Our starting design is a nanobody, modelled against the polymerase nucleotidyl transferase domain-containing protein from unclassified Thermoplasmatales.

The target sequence: MDIFLENDLKRLRYLKNYEKVAESVKAICLKHDSKARVILFGSVLRGNWTGDSDIDLLVILQAPAAKDRITVDVWRKIEAPVEIHFSSEEMFKNWYMKFLDVYSEI

The starting nanobody: QVQLQESGGGLVQPGGSLRLSCAASGSVSGIFAMGWYRQVPGKERELVATIDSQGLQLFADSARGRFTISRGNAKNTVYLQMNNLKPEDTAVYYCWSAGESDPNEGTWGQGTQVTVSS

Computed backbone of the complex, before any changes:
């Protein structure tokens, strides 16, 4: 099998299983901030994703110091095409909730 | 206080492109996000695009895929590249910024007219 086709198929499987991927990211986040929340948004939730899409996650932290550790752990442990953004509870409530068109908490 | 100055508006033909710029001055160290709204006479201002300090970009459906937004952090400047412009994009475009201490109350620029007409 062509290695490029095999990689494309793996990527598509992750995108089709985006909820499971998001749960894996949440597990990593909770190791570093036990009150972390993970919000899924973007094209996978809208249903208009393509093979080039990412799984977009907004991670709401109580402990901002956890950001770098979570980033490193996600990079090392998560093979799926994720894009991670961080927020405080206050910034999510007052900013992101107003501008995200669709979102779902994991 | 933050002051915002827009530039780059004008008249273009359908299918054309424009690049808007907005420079922030004053108390800029606390800016969390910058972006663009637009207003057609008789309608409310609507979001076009925003970019925050970590680079997260959000677009209205009407802009997604045609417009790009970028931020020159060193200059506290935001840019809106508008491609494949349509008559429906005709509006006054307002730069907008928000600080971390009060993200619900932003600062507005004076606006720049964009007109898409043959």
């Amino acid at each position: 099998m062509d290695i490029f086709l095999e990689n494309d198929l793996k990527r598509l499987r992750y995108l089709k299983n985006y909820e499971k991927v998001a749960e894996s990211v949440k597990a990593i986040c909770l190791k570093h901030d036990s009150k972390a929340r993970v919000i899924l948004f973007g094209s996978v939730l809208r249903g208009n994703w393509t093979g080039d899409s990412d799984i977009d996650l907004l991670v709401i932290l109580q402990a901002p110091a956890a950001k770098d550790r979570i980033t490193v752990d996600v990079w090392r442990k998560i093979e799926a095409p994720v894009e991670i953004h961080f927020s405080s509870e206050e910034m999510f409530k007052n900013w992101y909730m107003k501008f995200l068109d669709v979102y779902s908490e994991i | 206080q933050v002051q915002l100055q827009e530039s780059g508006g004008g008249l273009v033909q359908p299918g054309g492109s424009l690049r808007l710029s907005c420079a922030a001055s004053g108390s800029v160290s606390g800016i969390f996000a910058m972006g663009w709204y637009r207003q057609v006479p008789g309608k409310e201002r609507e979001l076009v695009a925003t970019i925050d300090s970590q680079g997260l970009q959000l677009f209205a459906d009407s802009a997604r895929g045609r417009f790009t937004i970028s931020r020159g952090n060193a200059k506290n400047t935001v840019y809106l590249q508008m491609n494949n412009l349509k008559p429906e994009d005709t509006a006054v475009y307002y730069c907008w910024s928000a600080g971390e201490s009060d993200p619900n109350e932003g600062t507005w620029g004076q606006g720049t007219q964009v007109t898409v007409s043959s």

Numbering runs sequentially along each chain, without an antibody scheme. Every structure and binding verdict here comes from computation, not experiment.

The nanobody sits against a helical stretch of the target, with F32 and A33 of CDR1, T50 of CDR2 and W96 of CDR3 gathered around the target's W95. In CDR2, D52 and Q54 hydrogen-bond to the target's Y96, while L56 rests on the target's F41, H85 and Y96. Framework L47 leans on the target's F99. Each trial modifies the best design so far, which we call the parent.

In trial 1, E105→G seems to leave predicted affinity intact. Neither residue at this CDR3 position holds a steady contact with the target, so dropping the charge has little to disturb. We keep the parent.

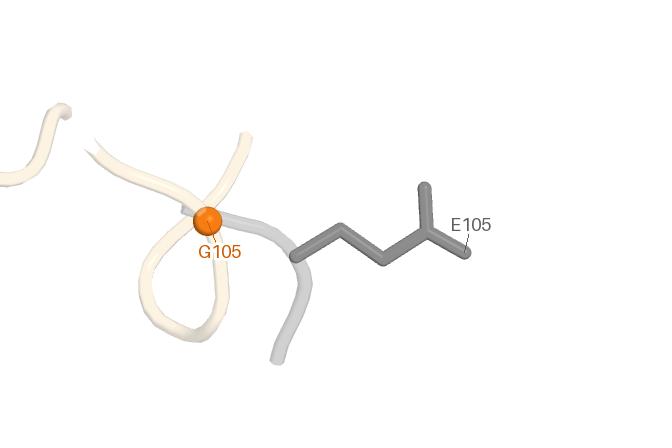
E105→G, with no target residue near enough to draw; close-ups show old side chains in gray, new ones in orange and target residues in blue. Only one of the repeated predictions is pictured each time, with dashes for its possible hydrogen bonds; a bond that most other predictions lack is treated as absent in the text.

The bottom line on trial 2, L56→N + A98→G, is poorer predicted binding. Leucine lies against three target rings, whereas A98 in CDR3 only grazes the target's W95. Polar asparagine may suit those rings less well, but the variant has no reliable pose to check, and we drop it.

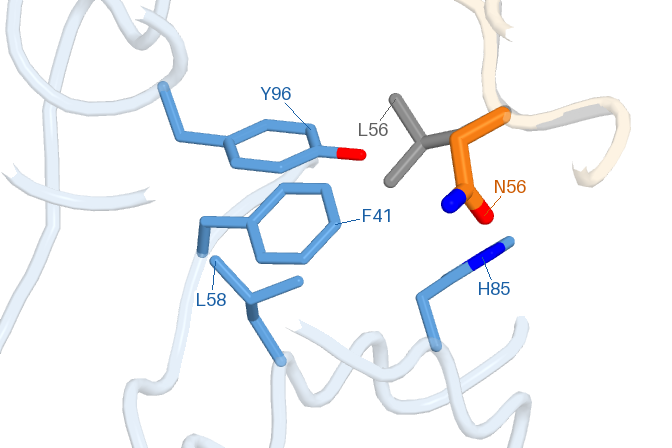
L56→N, laid onto the parent's pose, with target F41, L58, H85 and Y96.

Per the model, binding moves downward in trial 3, F32→Y + L56→Y. F32 normally covers the target's M91, W95 and Y96. Adding a hydroxyl there and a large ring at 56 could crowd the interface, though the variant's placement is too uncertain to say. The parent stays.

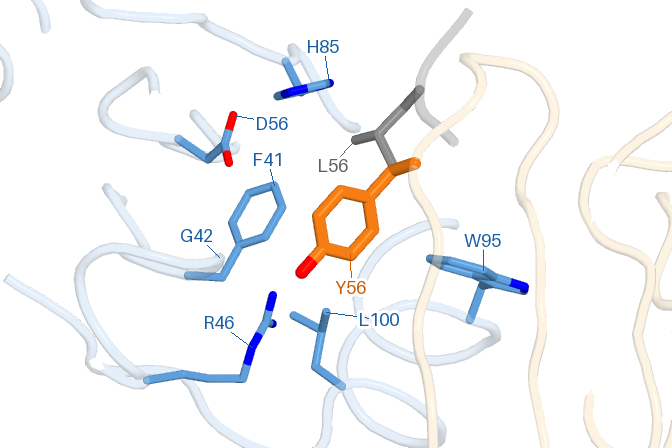
L56→Y among target residues including F41, H85, W95 and L100.

In trial 4, the predicted affinity of A98→V + E100→D comes out even with the parent's. The larger valine settles against the target's W95, and aspartate brushes the target's M91 just as glutamate does. Meanwhile Q54 loses its hydrogen bond to the target's Y96, perhaps cancelling any gain. Neither substitution is kept.

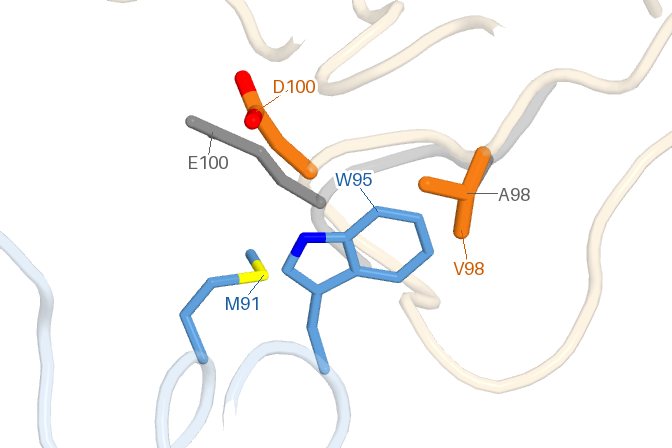
A98→V + E100→D beside target M91 and W95.

When trial 5 introduces Q54→Y + L56→T, predicted binding declines. The parent's glutamine hydrogen-bonds to the target's Y96 and F86 backbone. Tyrosine lacks that amide, and threonine offers less nonpolar surface than leucine. Either could matter, but no dependable pose emerges, and we set the pair aside.

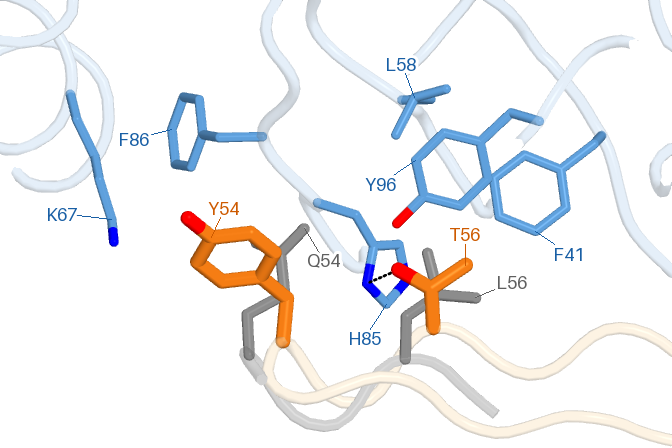
Q54→Y + L56→T with target residues including F41, H85, F86 and Y96.

Here's what A33→G does in trial 6: it raises predicted affinity. Alanine presses on the target's W95, while glycine hardly reaches it. Elsewhere, D52 gains packing on the target's Y96, the binder's W96 reaches the target's F99, and P103 shifts from the target's M91 to W95. Removing a methyl group plausibly lets the surrounding residues seat better. This becomes the parent.

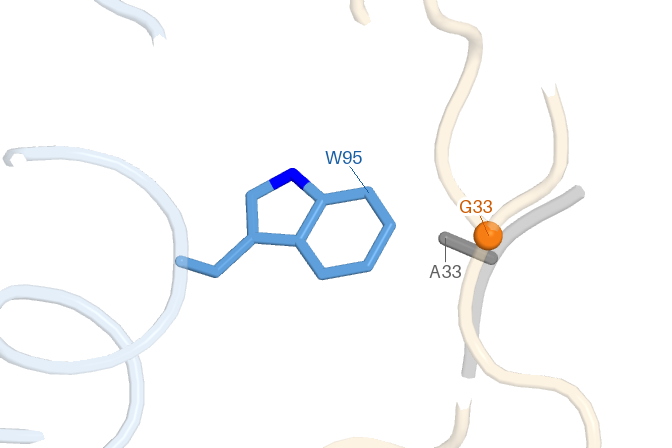
A33→G next to target W95.

In trial 7, P103→L + N104→G appears to leave modelled affinity where it is. Proline in CDR3 contacts the target's N94, W95 and F99; leucine contacts M91 and N94 instead. Position 104 only skims the target's K98 either way, and T50 picks up packing on the target's W95. It looks like an even trade, so the parent stands.

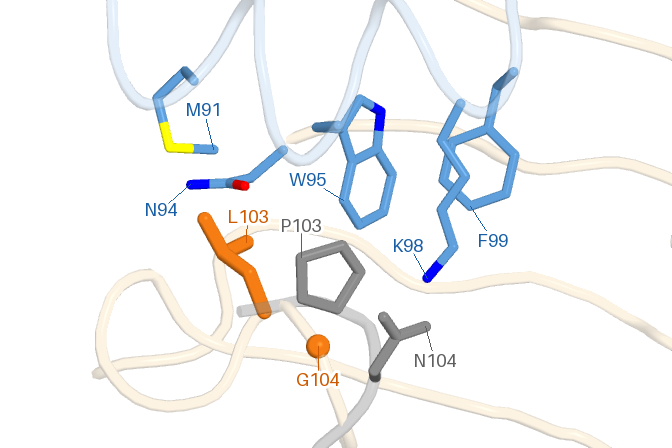
P103→L + N104→G with target M91, N94, W95, K98 and F99.

For trial 8, F32→L + P103→V, the bottom line is binding predicted to be unaffected. Both positions let go of the target's W95, with leucine retaining only M91 and valine only N94. New packing by T50 on the target's W95 and by D52 on its M91 may compensate, although E100 loses its own contact there. We carry neither forward.

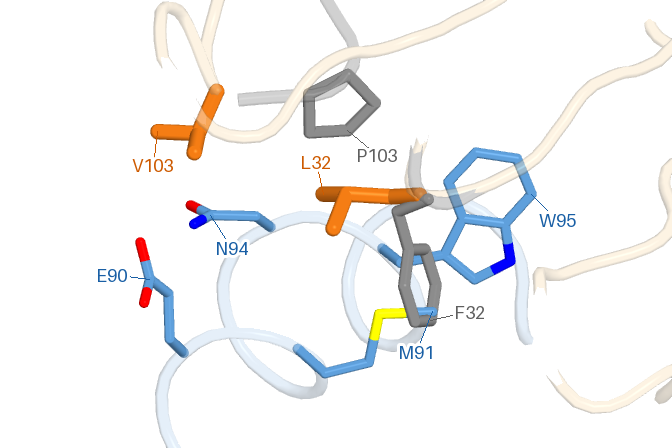
F32→L + P103→V, with the parent laid onto the new pose, beside target E90, M91, N94 and W95.

The model sends binding sharply downward in trial 9, D52→N + L56→I. The parent's aspartate lies against the target's W95 and Y96 and hydrogen-bonds to the latter. Asparagine removes the charge, and isoleucine moves the branch point at 56. These sound conservative, yet the model cannot place the variant with confidence or tell us which matters. The parent is retained.

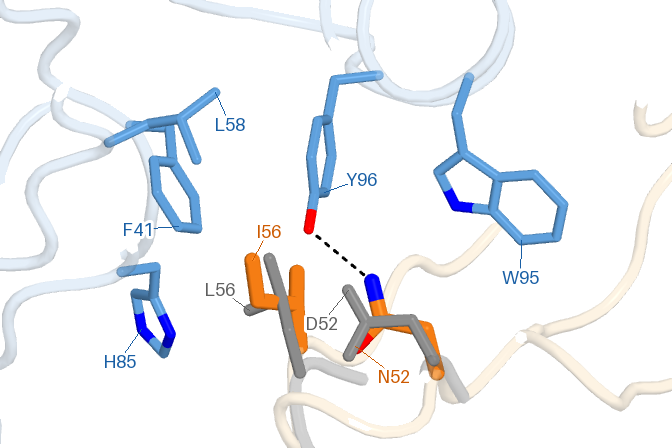
D52→N + L56→I with target F41, L58, H85, W95 and Y96.

In trial 10, S53→Y + P103→L comes out ahead in predicted affinity. Serine in CDR2 has no steady contact, and tyrosine just reaches the target's F86. Leucine now spans the target's M91, N94 and W95 and makes a backbone hydrogen bond to K98, while T50 gains packing on the target's W95. The same leucine brought no gain alongside N104→G, so we cannot credit it alone. Both substitutions enter the parent.

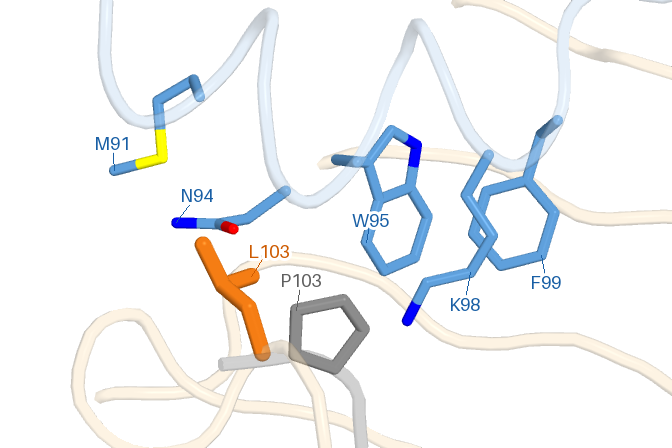
P103→L with target M91, N94, W95, K98 and F99.

With G33→D introduced in trial 11, predicted binding declines steeply. Glycine sits just off the target's W95, and with aspartate there is no trustworthy pose. Since even alanine fares worse than glycine, the likely problem is lack of room, compounded by a charge beside the indole ring. Glycine stays.

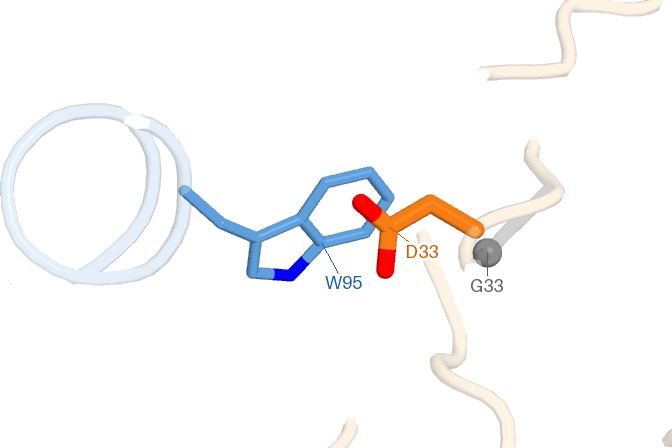
G33→D, laid onto the parent's pose, beside target W95.

Trial 12 brings Q57→R + E100→I, which raises predicted affinity. Position 57 in CDR2 has no steady contact before or after. Where glutamate touches only the target's M91, isoleucine packs along E90, M91 and N94 and forms a backbone hydrogen bond to N94. Y53 also gains the target's M91, and L103 exchanges its hydrogen bond to the target's K98 for packing. Replacing an acid near the target's E90 with a nonpolar group is an appealing explanation, but the pair is not separated. We keep both.

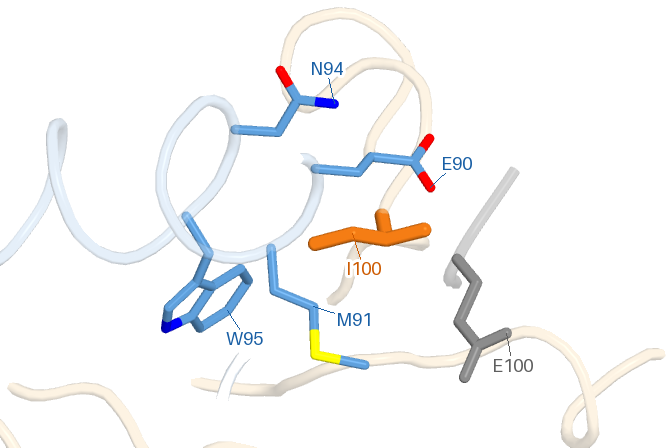
E100→I with target E90, M91, N94 and W95.

In trial 13, V28→T + A98→S seems to enhance modelled affinity. Position 28 in CDR1 stays clear of the target, and serine grazes the target's W95 much as alanine does. Both add a hydroxyl, but the contacts do not explain the gain. This is our new parent.

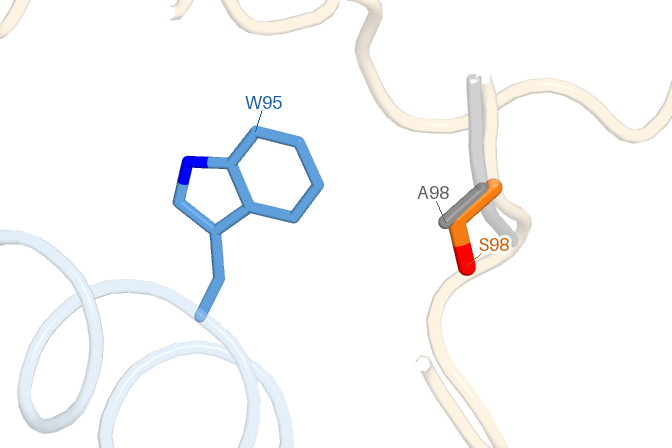
A98→S next to target W95.

The bottom line on trial 14, T50→Q + L56→W, is much poorer predicted binding. Glutamine keeps threonine's contacts with the target's W95 and F99. Tryptophan adds the target's L58 and Y96 to leucine's F41 and H85, and S98 gains packing on the target's W95. However, the binder's L47, D52 and L58 lose packing on the target's F99, W95 and L100, respectively. The added bulk may pry the neighbours away, and we discard the pair.

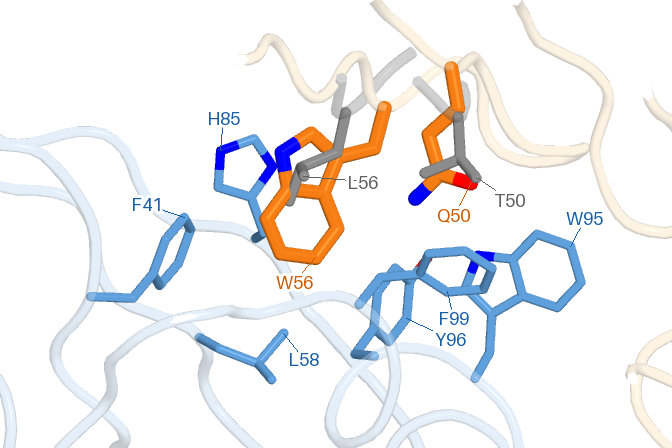
T50→Q + L56→W with target F41, L58, H85, W95, Y96 and F99.

Per the model, binding moves far downward in trial 15, F32→M + L56→F. Methionine only brushes the target's M91, giving up the aromatic ring's packing on M91 and W95. The new ring at 56 reaches the target's Y96, but D52 loses its packing and Q54 its hydrogen bond to that same residue, suggesting competition for space. L103 also slips off the target's F99. The parent stays.

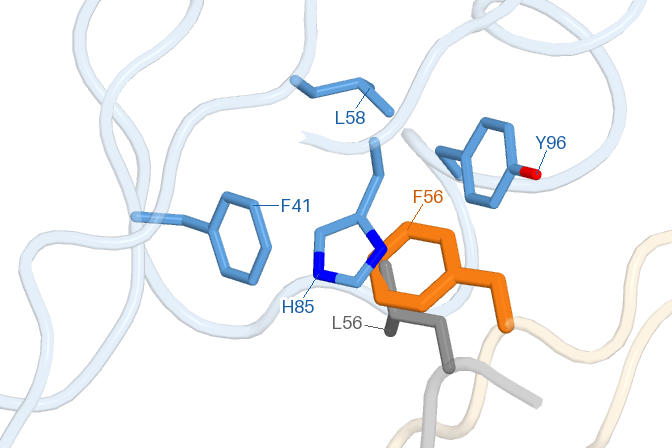
L56→F with target F41, L58, H85 and Y96.

In trial 16, the predicted affinity of T50→S + L56→F comes out far behind. Serine lacks threonine's methyl group, loses the target's F99 and scarcely meets W95. Phenylalanine again adds the target's Y96, which evidently is not enough to rescue the pair. We keep the parent.

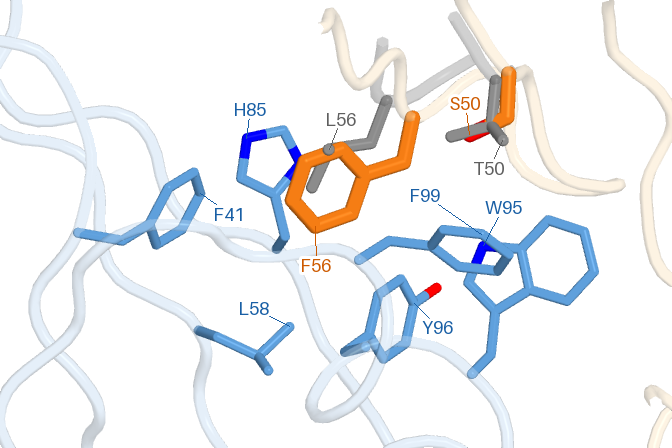
T50→S + L56→F with target F41, L58, H85, W95, Y96 and F99.

The best design overall is therefore the one from trial 13, carrying V28→T + A33→G + S53→Y + Q57→R + A98→S + E100→I + P103→L. It is predicted to bind far better than the start, with a confidently modelled interface.

Its sequence: QVQLQESGGGLVQPGGSLRLSCAASGSTSGIFGMGWYRQVPGKERELVATIDYQGLRLFADSARGRFTISRGNAKNTVYLQMNNLKPEDTAVYYCWSSGISDLNEGTWGQGTQVTVSS

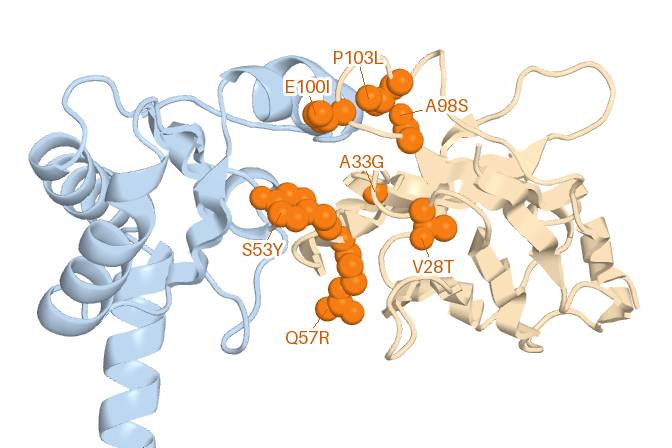
The final complex, with the target in pale blue, the binder in pale orange and side chains that differ from the start as orange spheres.

So what does this target want? The predictions favor nonpolar cover over its helical M91, W95 and F99, supplied by the binder's F32, L47, T50, L58 and W96, with glycine at 33 to leave room. They favor branched nonpolar side chains at binder positions 100 and 103 and a tyrosine at 53, although each arrives with a partner substitution. They also favor keeping D52 and Q54 as hydrogen-bond partners for the target's Y96, and L56 against its F41 and H85.

The predictions argue against bulk or negative charge at binder position 33, and against replacing L56. Every variant altered there fares worse, whether the newcomer is polar, aliphatic or aromatic, though each also carries a second substitution. On this surface, extra contacts at one position appear to be worth little if they cost the neighbours theirs.